# Reading a minibinder's interface with Vibrio YceI, one substitution at a time

The target is a YceI family protein from Vibrio: MMNKTVKWLLNGTWVAMMLFCQQALADWNLDDKNSILNFVSTKNNSITEVHHFKTLSGTLGSDGKVAIDITLSSVDTKVPVRDERMSQMLFNVKDFPQAMLTAQLNVAQLKKLEKGQLVTMPLETELSLHGKSKTIDTNVSVIRLSDGGFQVDTIQPIVVNVADFGLDKGVEALKNIAKLDSIALGIPVTAHFVFKEQ

The starting design is an 82-residue minibinder: SDENYSDEEINKYVKKYSKRIKKYLDEGKYGLAYYLALKAIRKFLNSKNKAVSDLTYIAMKAHEIADEKGQLEEGKKIIEKL

Folding the sequences together gives this model.
């Protein structure tokens, strides 16, 4: 009789050592107001202009997945008629309203970041633009912010070759409309992304 | 709009604005010229039509001068009432 009770107690004590437990996954959302993605154009070999998109959205997951949506009709070159022609003739926003930038951050490094700490890492990005996708390598810094968010910055510019995305004919059309001798087909891109807890 | 327009239809539409745009340019009213030119071509922004292309170039030049002269905001307010 005592053997049954003792067995139960001995078995019960090691069973109670179960661990847990999943914590709720935390996702971060892009803070559009404090984020920017810039691109650089060069016309006539030497006239360099910096442009951006006014509307970004995105997420950083606890699994390290980054997804950034770029609303292409939000392009801002400070010349509205150019922005509207770019939306229609270059980006074809009717058929391709958004570009998508995706990447996988190193989760082990993200988990080790204390508030105020910075890490740098190589990053393989995928850019989906104009119905085509390309992998583009870069280097980024990742900072854990004091509010528990993240800041992700390109250390090296991403270089987009417009012909890889079938944009070379749209660039040629814009060149002819603006009566330019040339527009460079290699486009430097930089990003500053701030992510806030949901 | 995303409709296909013939060159004849586009040229006829753009021509309706041409005299007023030229008048504004001649009067040094570059903000008005810019926004009226934009209104004239907005339906055809995916077109390679020559009249649309020429008016886009004129709009870009008018914008540059209007910005320098501080004419953009007034030009916008006036044309948007039309």
């Amino acid at each position: 009789m005592m053997n049954k009770t003792v067995k139960w107690l001995l078995n019960g004590t090691w069973v109670a050592m179960m661990l847990f437990c999943q914590q709720a996954l935390a996702d971060w959302n892009l803070d559009d107001k404090n984020s920017i993605l810039n691109f650089v154009s060069t016309k006539n070999n030497s006239i360099t202009e910096v442009h951006h998109f006014k509307t970004l959205s995105g997420t950083l997951g606890s699994d390290g997945k980054v997804a950034i949506d770029i609303t292409l009709s939000s392009v801002d070159t400070k010349v509205p008629v150019r922005d509207e022609r770019m939306s229609q003739m270059l980006f074809n926003v009717k058929d391709f309203p958004q570009a998508m930038l995706t990447a996988q951050l190193n989760v082990a490094q993200l988990k080790k970041l204390e508030k105020g700490q910075l890490v740098t890492m190589p990053l393989e990005t995928e850019l989906s633009l104009h119905g085509k996708s390309k992998t583009i390598d870069t280097n980024v810094s990742v900072i854990r912010l004091s509010d528990g968010g993240f800041q992700v910055d390109t250390i090296q510019p991403i270089v987009v070759n417009v012909a890889d995305f079938g944009l070379d004919k749209g660039v040629e059309a814009l060149k002819n409309i603006a009566k330019l001798d040339s527009i460079a087909l290699g486009i430097p891109v930089t990003a500053h992304f701030v992510f806030k807890e949901q | 709009s995303d409709e296909n327009y013939s060159d004849e239809e586009i040229n006829k539409y753009v021509k309706k604005y041409s005299k007023r745009i030229k008048k504004y340019l001649d009067e040094g009213k570059y903000g008005l010229a810019y926004y009226l030119a934009l209104k004239a071509i907005r339906k055809f922004l995916n077109s390679k039509n020559k009249a649309v292309s020429d008016l886009t170039y004129i709009a870009m030049k008018a914008h540059e001068i209007a910005d320098e002269k501080g004419q953009l905001e007034e030009g916008k307010k006036i044309i948007e009432k039309l």

The site on the target is mostly helical. One stretch offers nonpolar Pro80 and Val81 alongside Arg82, Glu84, Arg85 and Gln88, with Lys78 and Val79 in the preceding loop. A second offers helical Ile177 and Ala178, followed by Lys179 in a loop. The binder meets them with helix 2, helix 3 and the loop between.

All structures and verdicts on binding here come from computation, not experiment. Each mutant is compared with the baseline, the best design up to that point.

## Ser53→Leu

Ser53, on binder helix 3, only grazes the target's Arg85 and Ile177. What does a larger, nonpolar leucine do here?

The mutant scores about level with the baseline, so serine stays. Leu53 does rest against the target's Ile177, but that added packing seems to count for little.

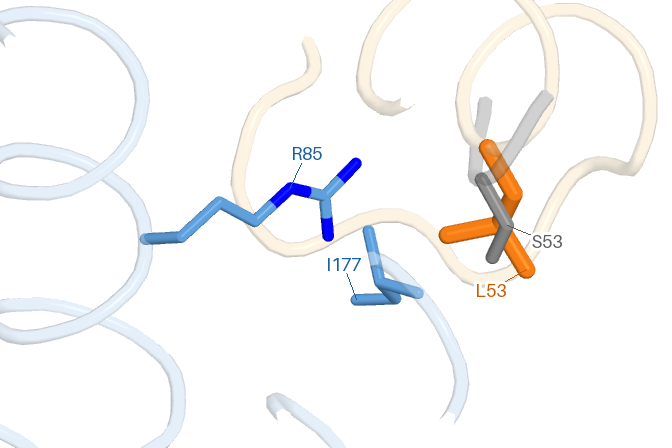
Binder Ser53→Leu near target Arg85 and Ile177, with the old side chain gray, the new one orange and target residues blue. Throughout, dashed lines are the polar contacts of just the one model drawn; the text goes by what most predictions agree on, which may be fewer bonds.

## Thr56→Val

Thr56, on binder helix 3, hydrogen-bonds to the target's Arg85 and lies against both Arg85 and Ile177. How does valine, similar in shape, compare?

It is inferior by the score and is dropped. The mutant cannot be placed reliably on the target, so its contacts are unknown. Valine has a methyl where threonine has a hydroxyl, which suggests that the hydrogen bond matters.

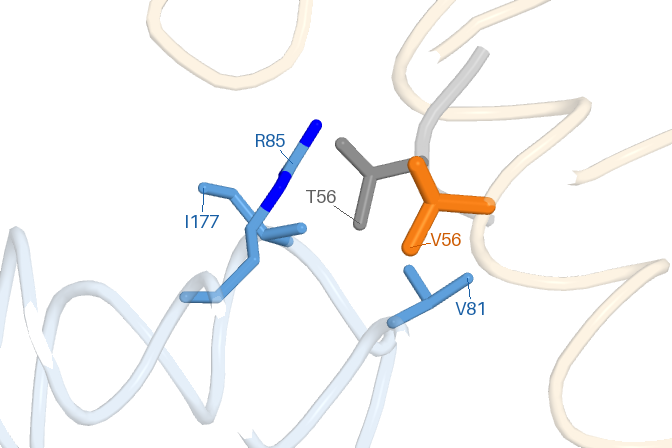
Binder Thr56→Val with target Val81, Arg85 and Ile177.

## Ser47→Met

Ser47, in the binder's loop, hydrogen-bonds through its backbone to the target's Arg85. What happens when it becomes methionine?

The mutant underperforms in silico, and serine remains. No trustworthy complex emerges to explain why. Methionine has the same backbone groups, so its bulk may act indirectly, by changing the loop's shape.

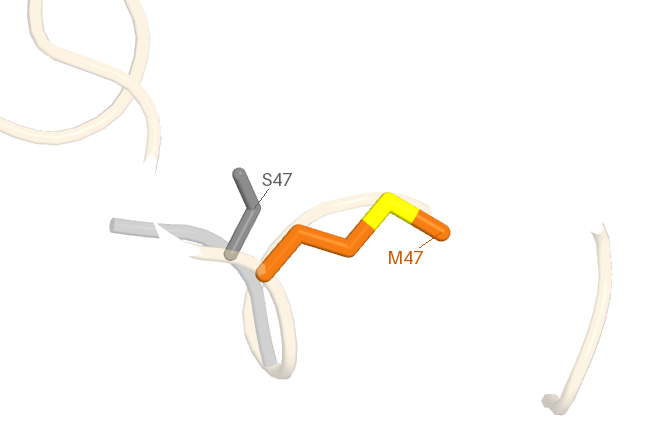
Binder Ser47→Met laid onto the baseline's pose, with no target residue near enough to draw.

## Tyr57→Trp

Tyr57, on binder helix 3, leans against the target's Ala178 and Lys179. How does tryptophan's larger ring system fare?

It scores below the baseline and is set aside, with its position on the target uncertain. Aromatic character alone is apparently not enough, and tyrosine's particular shape or hydroxyl may matter.

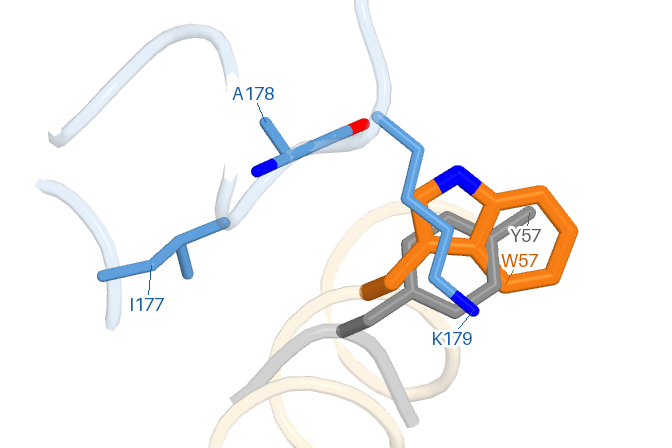
Binder Tyr57→Trp beside target Ile177, Ala178 and Lys179.

## Met60→Leu

Met60, on binder helix 3, contacts the target's Arg82 and Ala178. What comes of trading its flexible chain for branched leucine?

The mutant is superior by the score and becomes the baseline. Leu60 keeps the target's Ala178 and now packs against Val81 in place of Arg82. A compact hydrocarbon probably suits these two nonpolar partners.

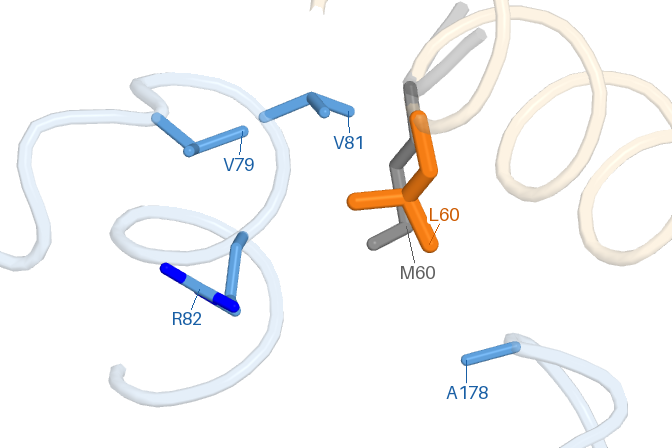
Binder Met60→Leu among target Val79, Val81, Arg82 and Ala178.

## Tyr57→Leu

The binder's Tyr57 still rests on the target's Ala178 and Lys179. What does leucine do at this position?

It scores far below the baseline, so tyrosine stays. The prediction settles on no dependable arrangement. Taken with the tryptophan result, this suggests that the position needs a closer fit than hydrophobicity alone provides.

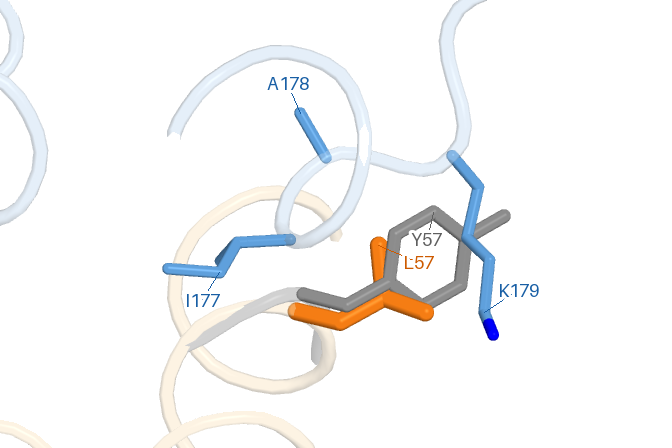
Binder Tyr57→Leu beside target Ile177, Ala178 and Lys179.

## His63→Trp

In this baseline, His63 on binder helix 3 touches the target's Val79 and hydrogen-bonds to the backbone of its Lys78. How does tryptophan compare?

The two are roughly tied in silico, and histidine is retained. Trp63 spreads over the target's Lys78, Val79 and Pro80 but lacks the hydrogen bond, so the gain and loss may cancel.

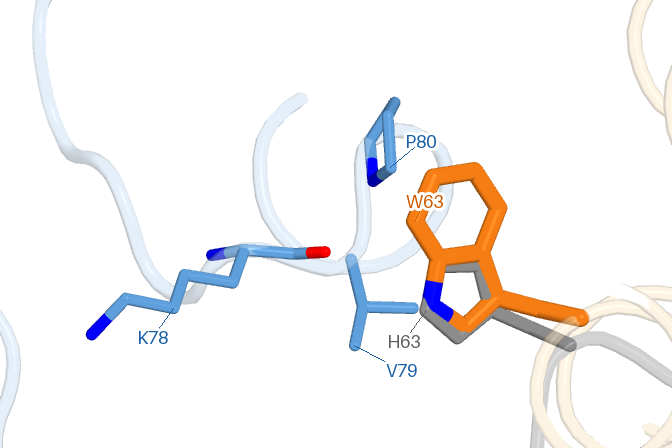
Binder His63→Trp with target Lys78, Val79 and Pro80.

## Ser53→Asp

The binder's Ser53 still makes only glancing contact with the target's Arg85 and Ile177. What follows from putting a short, negatively charged aspartate there?

This mutant outperforms the baseline in silico by a wide margin and replaces it. Asp53 forms a salt bridge with the target's Arg85 and packs against its Ile177. Meanwhile, binder Leu45 and Ser47 lose their backbone hydrogen bonds to Arg85, and binder Lys48 leaves the target's Met89. A charged partner held on a helix probably serves the arginine better than those loop contacts do.

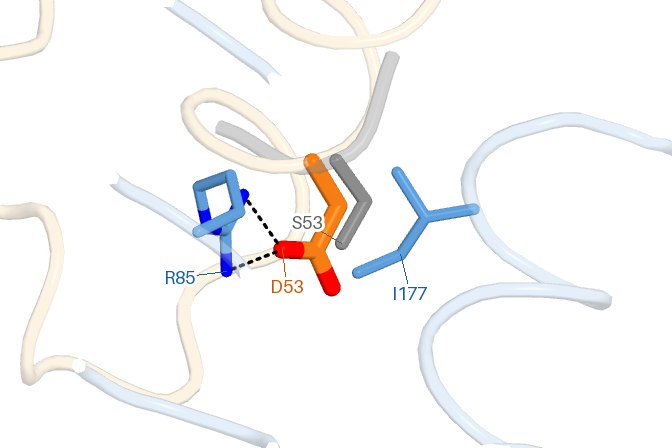
Binder Ser53→Asp near target Arg85 and Ile177.

## Glu27→Lys

Glu27, on binder helix 1, has no lasting contact with the target. What, if anything, does reversing its charge with lysine do?

The mutant scores above the baseline and is carried forward. Lys27 makes no consistent target contact either. Elsewhere, binder Ile41 now meets the target's Val81, while binder Leu45 stops packing against the target's Arg85 and gains a backbone hydrogen bond to its Gln88. The effect is presumably indirect, and the contacts do not reveal its cause.

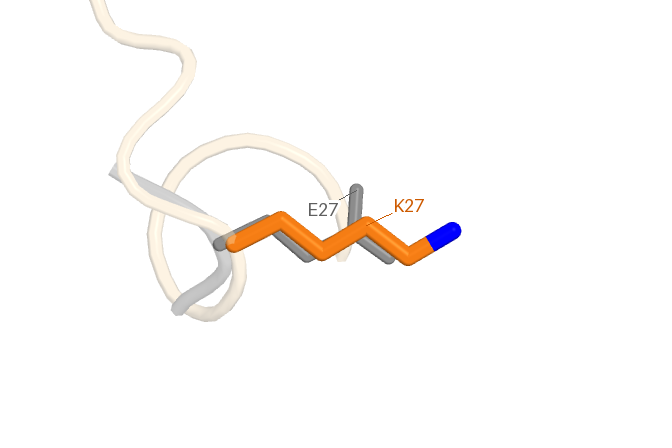
Binder Glu27→Lys, with no target residue close enough to show.

## Arg42→Gln

Arg42, on binder helix 2, lies against the target's Glu84 and forms a salt bridge with it. How does polar but neutral glutamine fare?

It is inferior by the score, so arginine stays. Gln42 has no stable target partner, and the contacts from binder Ile41 to target Val81 and from binder Leu45 to target Gln88 disappear. The charge pair likely helps seat this side of the binder.

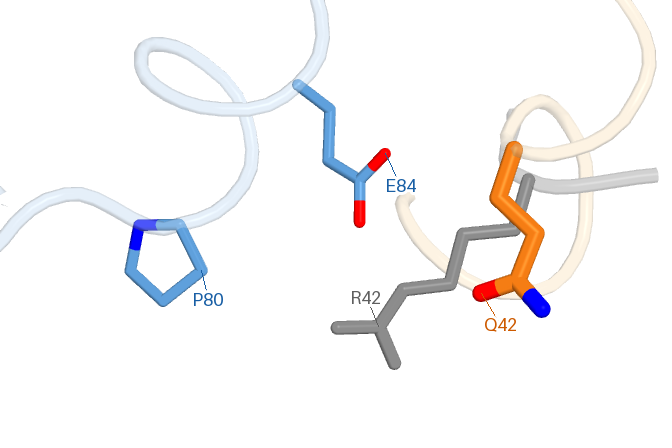
Binder Arg42→Gln with target Pro80 and Glu84.

## Asp53→Glu

The binder's Asp53 pairs with the target's Arg85 and touches its Ile177. What happens with glutamate, which carries the same charge one methylene farther out?

The mutant scores far below the baseline, and aspartate is kept. Glu53 still touches Ile177 but makes no salt bridge. Binder Leu45 switches its backbone hydrogen bond from the target's Gln88 to Arg85, and binder Ile41 leaves the target's Val81. The charge seems to help only when held at a suitable distance.

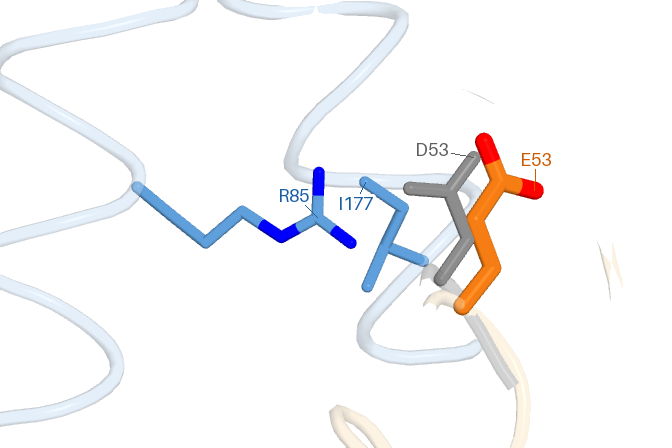
Binder Asp53→Glu near target Arg85 and Ile177.

## His63→Tyr

The binder's His63 now contacts only the target's Val79. What does tyrosine, with its ring and hydroxyl, change?

It underperforms in silico and is not adopted. Yet Tyr63 hydrogen-bonds to the backbone of the target's Lys78 and packs against its Val79 and Pro80. These contacts do not explain the result, though tryptophan likewise touches more of the target without benefit.

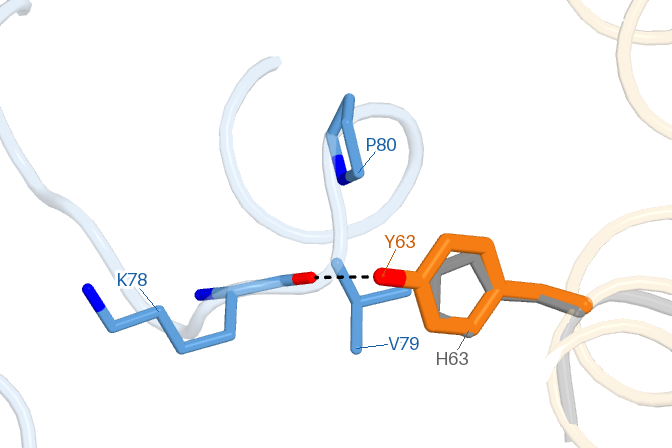
Binder His63→Tyr with target Lys78, Val79 and Pro80.

## Thr56→Glu

The binder's Thr56 still sits against the target's Arg85 and Ile177, hydrogen-bonding to the arginine. What comes of placing a glutamate here?

The mutant is far inferior by the score, so threonine stays. Glu56 does form a salt bridge with the target's Arg85, and it packs against that residue, Val81 and Ile177. Fitting a longer, charged side chain among nonpolar neighbors may cost more than the bridge returns, especially with the binder's Asp53 a helical turn away.

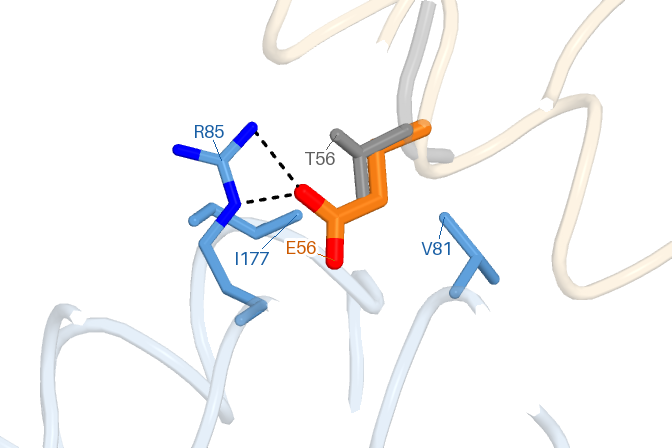
Binder Thr56→Glu with target Val81, Arg85 and Ile177.

## Leu60→Val

The binder's Leu60 nestles against the target's Val81 and Ala178. How does valine, also branched but one carbon smaller, compare?

It underperforms heavily in silico, and leucine remains. Val60 merely brushes the target's Val79, Val81 and Arg82. Binder Ile41 loses the target's Val81, and binder Leu45 trades its hydrogen bond to the target's Gln88 for packing against Arg85. Valine is probably too short for a surface that both methionine and leucine reach.

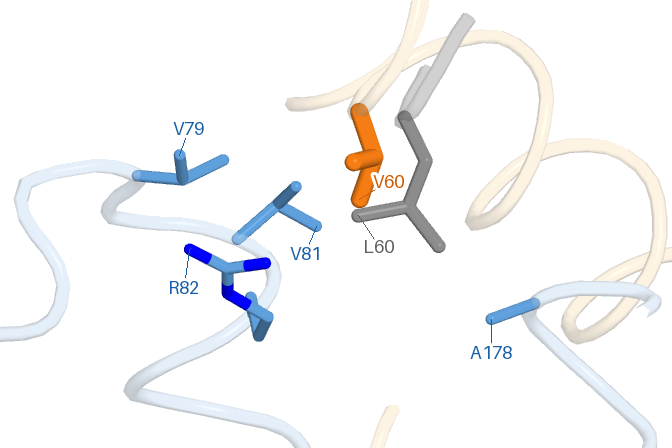
Binder Leu60→Val among target Val79, Val81, Arg82 and Ala178.

## Leu45→Lys

Leu45, in the binder's loop, rests on the target's Glu84 and hydrogen-bonds through its backbone to the target's Gln88. What does a positively charged lysine do here?

The score is essentially unchanged, so the baseline stands. Lys45 only skims Gln88 and forms no salt bridge with Glu84, which suggests that this position's contacts contribute little.

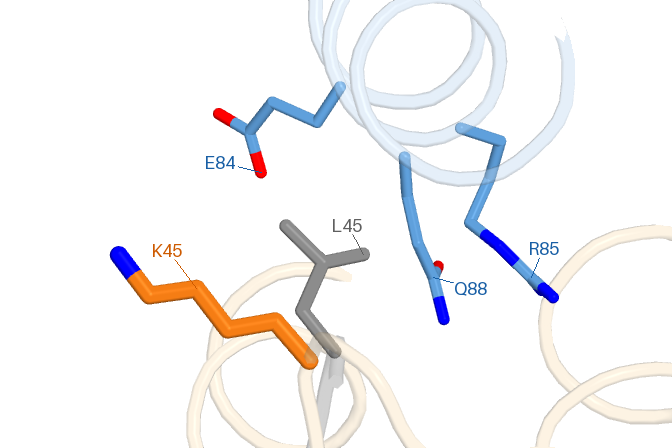
Binder Leu45→Lys near target Glu84, Arg85 and Gln88.

## Glu27→Lys, Ser53→Asp and Met60→Leu together

The best design overall carries these three substitutions. It scores far above the starting design, and its interface is predicted with confidence.

Its sequence is: SDENYSDEEINKYVKKYSKRIKKYLDKGKYGLAYYLALKAIRKFLNSKNKAVDDLTYIALKAHEIADEKGQLEEGKKIIEKL

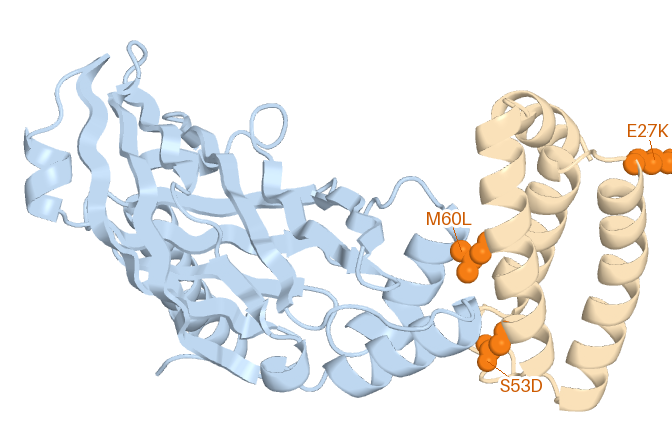
The whole final complex, with the target pale blue, the binder pale orange and the side chains that differ from the start as orange spheres.

## What this target wants from a binder

The predictions favor a nonpolar center flanked by charge pairs. The binder's Tyr34, Leu38, Ile41, Ala59 and Leu60 gather around the target's Val81, and Tyr34 also hydrogen-bonds to its backbone. Only position 60 is varied among these, and there leucine is preferred to methionine and strongly preferred to valine.

Around that center, predicted binding is best when the binder offers Arg42 to the target's Glu84, and both a short, acidic Asp53 and a small, hydroxyl-bearing Thr56 to the target's Arg85. Tyrosine is favored at binder position 57, against the target's Ala178 and Lys179. Lysine at binder position 27 also helps, apparently indirectly.

The predictions argue against glutamate at binder position 53 or 56, valine at 56 or 60, glutamine at 42, methionine at 47, and tryptophan or leucine at 57. Binder position 45 tolerates lysine, while larger rings at 63 add contacts without improving predicted binding.